The binder covers a surface of a TPM domain-containing protein from Verrucomicrobiota, where an exposed strand edge runs between helices. One side offers a largely hydrophobic patch rich in aromatic rings, while the other mixes leucines with glutamates and glutamines. The starting design, a 64-residue minibinder, pairs its first strand with that edge and lays its helix across the aromatic patch.

Target sequence: MADRAFGIAPALQRPIADITGTLGGFAQRRAANVIEKVERRFPQLSIAAVLMEVPAQAPLVAYAFWLFNRGSLSSAVAKGGENRLVMLLIDSNSDRAIAMVGYGLEPFMQERHLQSCLQAAEQPLRRRRYAQAIESFARELDRQLVELCRLVPKQFGLVDEALWLNAGAAGDGALGMAENRY

Starting binder: RIKYRRLIFLTIYKSDVDLDNLEEAVDLAVEVFNESSSDEGYTYDFLYYEISDDYVTFYFERVR

The two are predicted to dock like this:
């Protein structure tokens, strides 16, 4: 069903999967370097940008969701546990972009962070400068994450482990009973 | 509150999506993914969407 509706999933790779083959080598390398810089600063997350022609019959939201959860990008994250992928999908047919975040990042990333990243990519995207759009998205993502760490370092760093462990440190009940309100 | 929901969310400009067909688009997304899950992989439910001034954000939950 899915393969017939959306076709065969493209082979994806990080940091940039240019299925169209239209990015210039220098521009693509520059955008990839920005992504790699963000991943070095925040090694707990992965970033992928996909540039492709999305099939006209596929609603962009449905295609992005399908690609995010089925492609090789998510398999690497799933093997390690929590899904901590940020994906930018650019549809070169319509010059539209959609951003997605895996569940491992949900305690830290909110929709407004993705919105800012999309906004930063807006002008390059309108000019069909896709490598520049990817670069702008990644730079804004870096800025958002740095600001988040600076403003709420306890919440950002502690929600992964400390809050979970501290709930257990309140007593044996927290570890064994999910003593929280659930 | 130590239990995290296993959410995926995605954001797109409101002008880039057909607002009259939002639920159809998300129902298709979930149906396509869950049908293509061929092994002990996980499945998703659509939860809700939020429409802001310029964006729509969709939330999905992994149920397995």
């Amino acid at each position: 069903m899915a393969d017939r509706a959306f076709g065969i999933a493209p082979a994806l790779q990080r940091p940039i999967a240019d299925i169209t083959g239209t990015l210039g080598g220098f521009a693509q390398r520059r955008a990839a370097n920005v992504i790699e810089k963000v991943e070095r600063r925040f090694p707990q997350l992965s970033i992928a940008a996909v540039l492709m022609e999305v099939p006209a019959q596929a609603p962009l939201v449905a295609y992005a969701f399908w690609l995010f959860n089925r492609g090789s990008l998510s398999s690497a994250v799933a093997k390690g546990g929590e899904n901590r992928l940020v994906m930018l999908l650019i549809d070169s047919n319509s010059d539209r972009a959609i951003a997605m975040v895996g569940y491992g990042l949900e305690p830290f990333m909110q929709e407004r962070h993705l919105q800012s990243c999309l906004q930063a990519a807006e002008q390059p995207l309108r000019r069909r400068r896709y490598a520049q759009a990817i670069e702008s998205f990644a730079r804004e993502l870096d800025r958002q994450l740095v600001e988040l760490c600076r403003l709420v370092p306890k919440q950002f760093g502690l929600v992964d482990e400390a809050l979970w462990l501290n709930a257990g440190a309140a007593g044996d009940g927290a570890l064994g009973m999910a003593e929280n309100r659930y | 509150r130590i239990k995290y929901r296993r959410l995926i969310f995605l954001t797109i400009y409101k002008s880039d999506v057909d607002l009259d067909n939002l639920e159809e688009a998300v129902d298709l997304a979930v149906e396509v993914f869950n049908e293509s899950s061929s092994d002990e992989g996980y499945t998703y439910d659509f939860l809700y969407y939020e429409i802001s001034d310029d964006y729509v954000t969709f939330y999905f939950e992994r149920v397995r």

All complexes here are computed models, and all binding outcomes are predictions rather than measurements. Each step makes one or more swaps in the parent, the best design so far. Residues belong to the binder unless identified as the target's.

## Step 1: Positions 3, 6, 9 and 29

For binding to the target, K3->Q/R6->Y/F9->Y/A29->L is predicted to be detrimental. In the parent, F9 nestles among target residues including V101, M109 and L114, and the small A29 fits against target A62 and F65. An added hydroxyl or a bulkier leucine could crowd these sites, but the variant has no reliable modelled placement, and no single swap can be blamed.

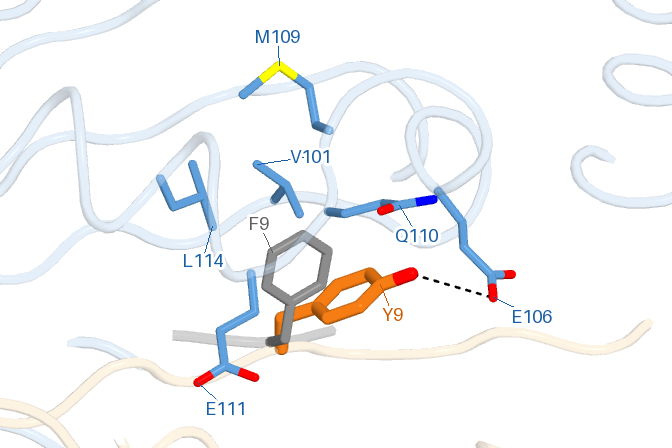
F9->Y is shown with the old side chain gray, the new one orange, and target residues including V101, M109 and L114 blue. These views use one predicted model apiece and draw its polar contacts as dashes; the text goes by what most predictions agree on, which may be fewer bonds.

## Step 2: Positions 11, 12, 32 and 55

Set against the parent, T11->K/I12->W/V32->M/Y55->N shows inferior predicted binding. The parent's T11 lies against target L114, Q115 and L118, I12 against target L60 and I98, and V32 against target A2, F6 and W66. All three grow while position 55 loses its ring, so poor fit is plausible, though the variant's position on the target is uncertain.

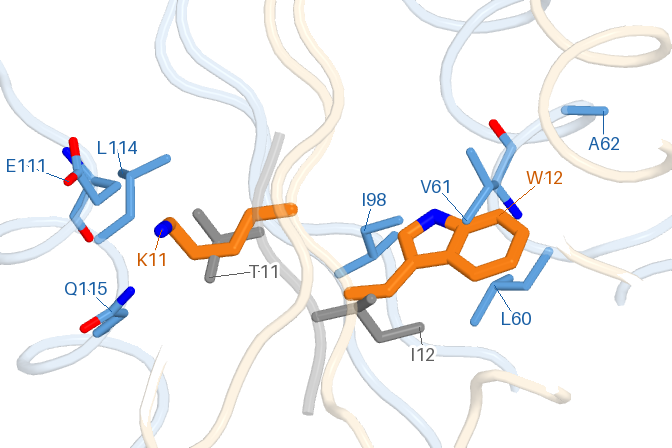
T11->K/I12->W is overlaid on the parent's pose near target L60, I98, L114 and Q115.

## Step 3: Position 55

Computationally, the binder carrying Y55->R binds less favorably than the parent. The tyrosine rests on target Q115 and L118 and hydrogen-bonds to that glutamine's backbone. The variant yields no trustworthy complex, but this lone swap suggests that a flexible, charged chain substitutes poorly for the ring.

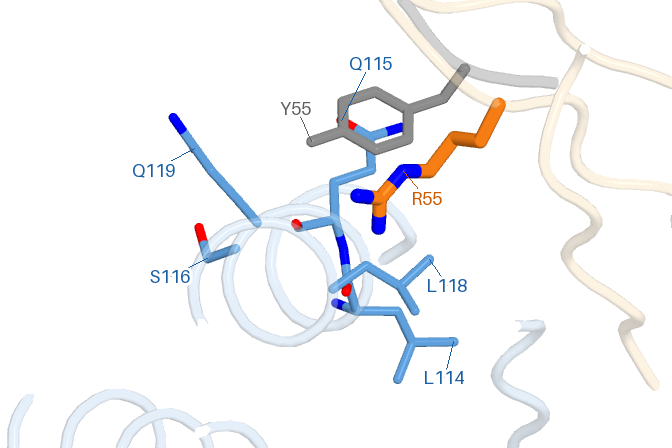
Y55->R is overlaid on the parent's pose beside target Q115, L118 and Q119.

## Step 4: Position 60

F60->I likely leaves complex formation unaffected. Either side chain reaches target F65, so a smaller hydrophobic group appears sufficient. Nearby, L10 trades target V61 for target F65. The parent keeps its phenylalanine.

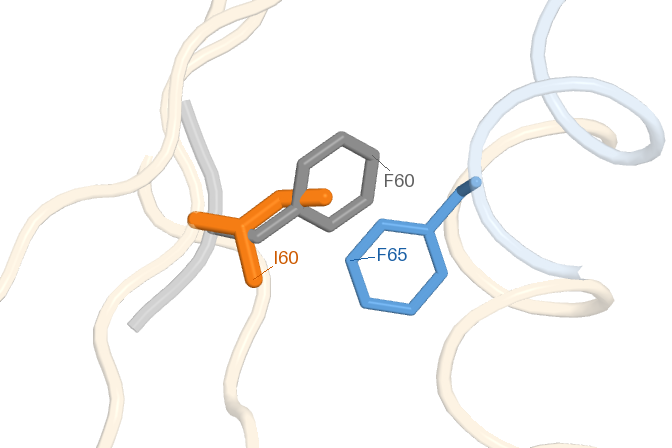
F60->I is shown with target F65.

## Step 5: Position 31

The E31->F variant's affinity is estimated to be close to the parent's. Neither residue makes lasting contact with the target, which may explain why so large a chemical change matters little, despite some contacts lost elsewhere. The swap is not kept.

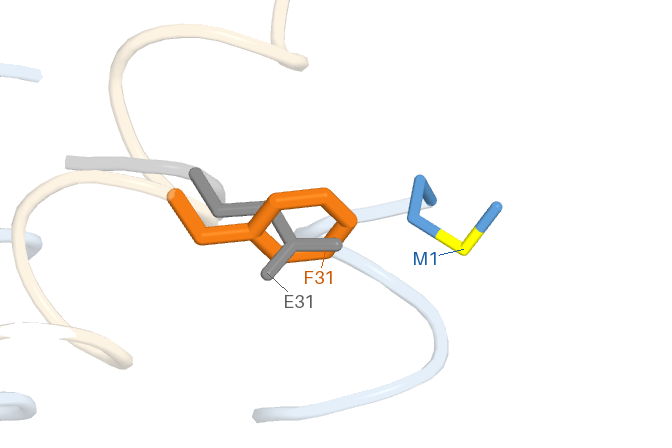
E31->F is shown with target M1.

## Step 6: Position 37

S37->F is predicted to be beneficial for binding. The serine has no consistent partner, whereas the phenylalanine reaches from the binder's helix to target N69 and R70. The ring probably helps by covering more surface, since even polar side chains offer carbon atoms to lean on. Neighboring S36 also gains a hydrogen bond to target W66. This variant becomes the parent.

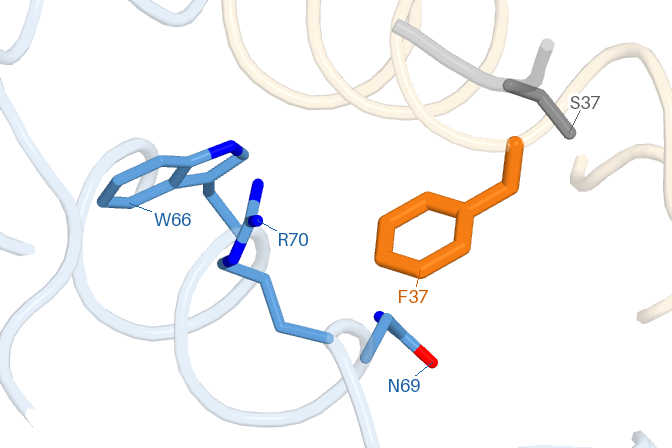
S37->F is shown with target W66, N69 and R70.

## Step 7: Positions 7, 58, 59 and 62

Compared with the parent, L7->Q/F58->L/Y59->W/R62->K has far inferior computed binding. In the parent, L7 touches target E106 and F58 touches target V61, while Y59 and R62 hydrogen-bond to target E111 and Y103, respectively. Tryptophan and lysine place their polar atoms differently and may miss those partners, although there is no dependable structure to check.

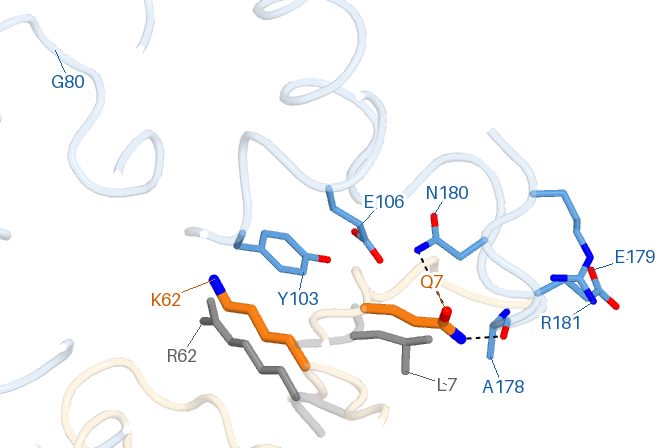
L7->Q/R62->K is shown with target residues including Y103 and E106.

## Step 8: Positions 1, 5, 8 and 11

In the calculations, the binder with R1->W/R5->L/I8->S/T11->E binds much less favorably than the parent. Serine would reduce the packing that I8 makes with target F65 and F68. Glutamate at 11 would bring a charge against target L114 and L118, near the target's acidic E111. Both explanations are tentative, because the variant cannot be placed with confidence.

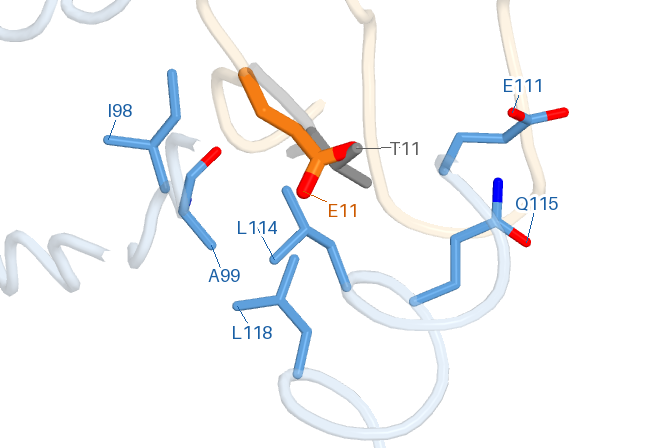
T11->E is overlaid on the parent's pose near target A99, E111, L114 and L118.

## Step 9: Position 36

S36->D likely favors complex formation. Aspartate keeps the serine's hydrogen bond to target W66 and also presses against that residue. A carboxylate is a good acceptor for tryptophan's ring NH, which may contribute. D36 is carried forward.

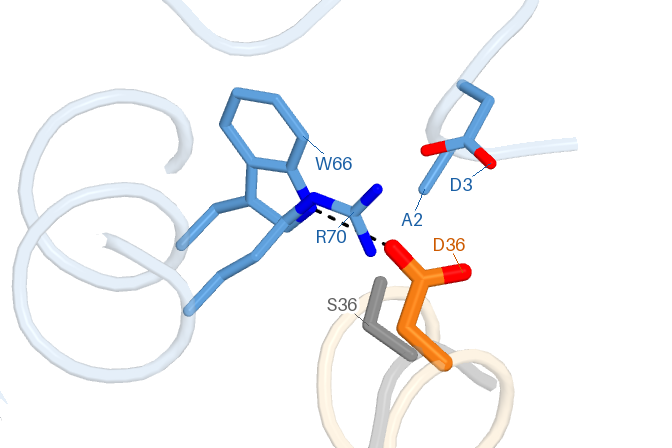
S36->D is shown with target A2, D3, W66 and R70.

## Step 10: Positions 5, 13, 28 and 55

The affinity of R5->Y/Y13->M/L28->A/Y55->W is estimated to be lower than the parent's. Methionine at 13 still touches target E122 but loses the tyrosine's hydrogen bond to it, along with contact to target L118. Alanine at 28 gives up the leucine's packing against target F6, P59 and A62. W55 stays on the target helix and reaches its Q119, but drops the backbone hydrogen bond. Together, the losses seem to outweigh new hydrogen bonds from T11 and T57 to target Q115.

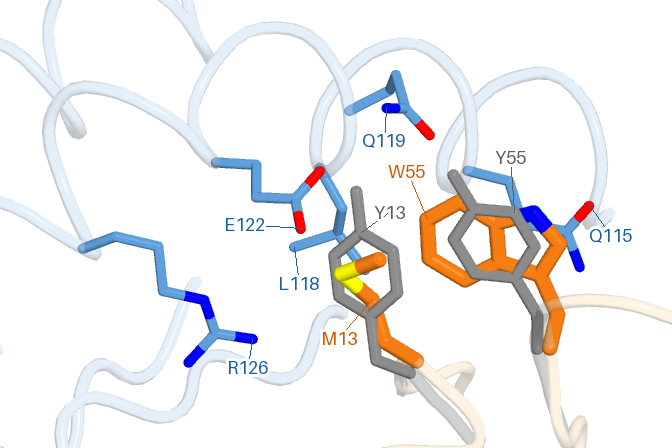
Y13->M/Y55->W is shown with target Q115, L118, Q119 and E122.

## Step 11: Positions 6, 13, 28 and 32

For binding, R6->W/Y13->D/L28->N/V32->F is predicted to be strongly detrimental. Aspartate would put a like charge where Y13 bonds to target E122, and asparagine would make the hydrophobic L28 site polar. Bulky rings also replace R6, beside target Y103, and V32, beside target F6 and W66. No convincing complex emerges, and these effects cannot be separated.

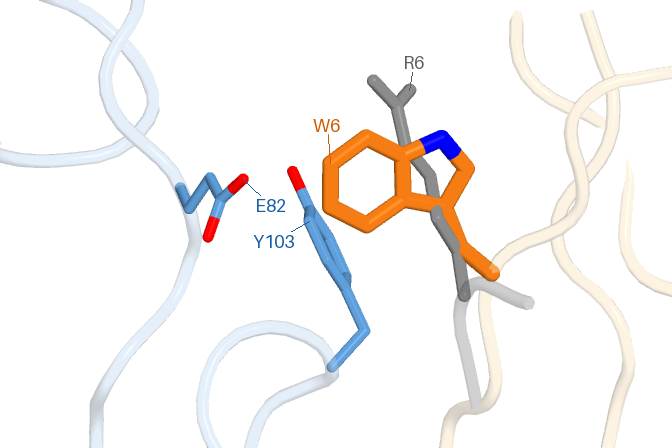
R6->W is overlaid on the parent's pose near target E82 and Y103.

## Step 12: Positions 9 and 54

Set against the parent, F9->K/D54->K shows superior predicted binding. K9 sheds much of the phenylalanine's packing, but keeps the backbone pairing with target V101 and adds a hydrogen bond to the backbone of target M109. Position 54 has no steady partner before or after. Both swaps make the binder more positive, which may suit a surface bearing target E106, E111 and E122. They pass into the parent together, their separate contributions unknown.

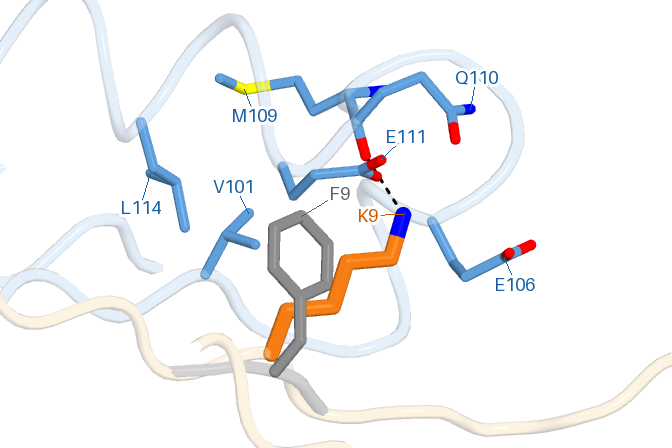
F9->K is shown with target V101, E106, M109 and E111.

## Step 13: Positions 10, 25, 28 and 50

Computationally, the binder carrying L10->K/A25->N/L28->T/E50->D binds far less favorably than the parent. L10 sits among target A64, F65, I98 and M100, where burying a lysine should be costly. A25 and L28, both against target P59, also turn polar, while position 50 keeps its negative charge near target E111. Lost hydrophobic packing is a reasonable inference, though the variant's placement is unresolved.

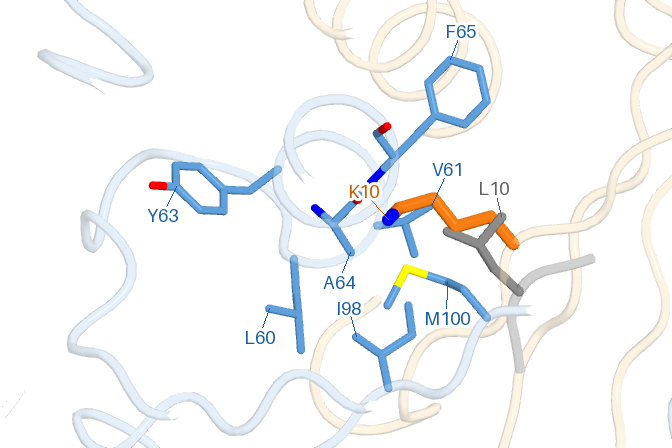
L10->K is overlaid on the parent's pose among target A64, F65, I98 and M100.

## Step 14: Positions 6, 7, 11 and 55

R6->K/L7->I/T11->V/Y55->F is expected to favor complex formation. V11 preserves the backbone pairing with target A99 and replaces a hydroxyl with a methyl beside target L114 and L118. F55 gives up its hydrogen bond but still covers target Q115 and L118, and now target Q119. K6 stays against target Y103, while I7 only grazes the target. A better hydrophobic match to the leucines may explain the gain, though no swap is isolated. All four are kept.

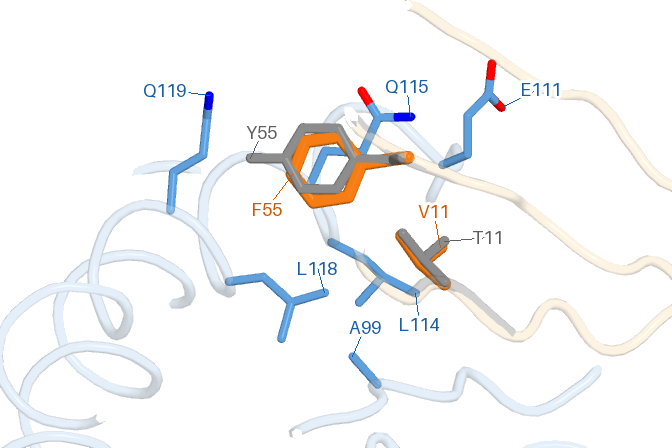
T11->V/Y55->F is shown with target A99, L114, Q115, L118 and Q119.

## Step 15: Position 8

The I8->E variant's estimated affinity is close to the parent's. Glutamate loses contact with target F65, stays against target F68, G102 and Y103, and gains a hydrogen bond to target N69. That polar partner may offset the lost packing. The parent retains I8.

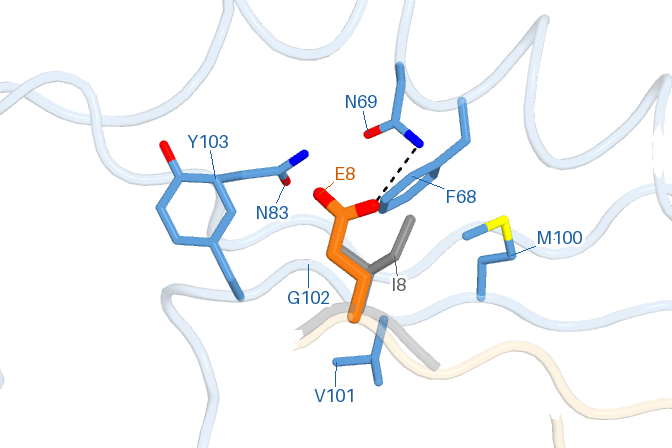
I8->E is shown with target F68, N69, G102 and Y103.

## Step 16: Positions 2, 8, 36 and 54

For binding, I2->L/I8->V/D36->T/K54->L is predicted to be neutral. The shorter V8 no longer reaches target F65, and T36 loses the hydrogen bond to target W66. Position 2 remains free, and position 54 only brushes target Q119. The contacts do not clearly explain the tolerance, though L10 and F37 gain some packing. The parent is unchanged.

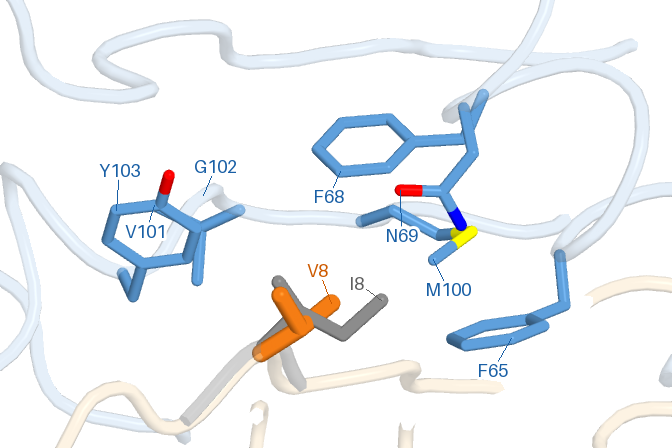
I8->V is shown with target F65, F68, G102 and Y103.

## Step 17: Position 15

In predicted binding, S15->E is indistinguishable from the parent. The loop serine has no regular partner, and glutamate only skims target R126, apparently too little for the opposite charges to matter. The swap is not adopted.

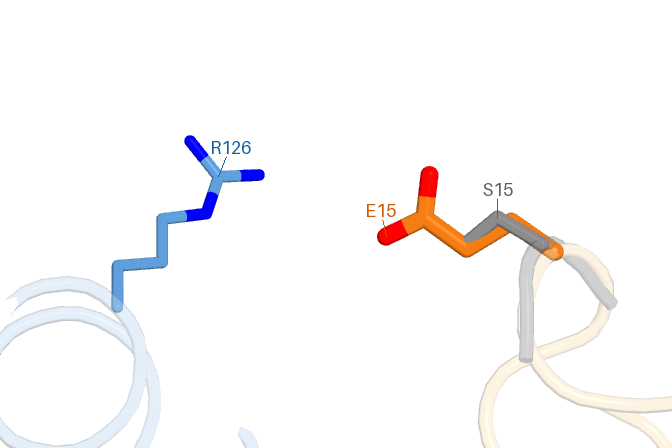
S15->E is shown with target R126.

## The resulting design

The best design is the one from step 14, carrying R6->K/L7->I/F9->K/T11->V/S36->D/S37->F/D54->K/Y55->F. It is predicted to bind far better than the start, and its interface is modelled with confidence.

Final binder: RIKYRKIIKLVIYKSDVDLDNLEEAVDLAVEVFNEDFSDEGYTYDFLYYEISDKFVTFYFERVR

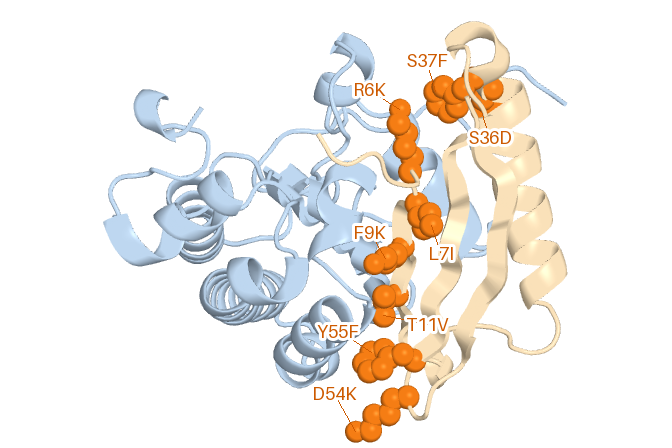
The whole final complex is shown with the target pale blue, the binder pale orange, and side chains that differ from the start as orange spheres.

## What this target wants

The predictions favor a strand whose positions 9 and 11 pair with the backbone of target V101 and A99, with hydrophobic side chains at 10, 11 and 12. Position 9 accommodates lysine, which forms a salt bridge with target E106 in the final model. Beside target L118, the favored design has tyrosine at 13, bonding to target E122, and an aromatic ring at 55, whose hydroxyl appears dispensable.

Along the binder's helix, the models favor nonpolar packing from A25, L28, A29, V32 and F33, an aspartate at 36 beside target W66, and a phenylalanine at 37 against target R70. Positions 8, 15, 31 and 60 allow some variation.

The clearest thing to avoid is arginine at 55. The predictions also caution against charges at 10 and 11, an acid at 13, and small or polar residues at 28, although those warnings come from combined swaps and are less certain.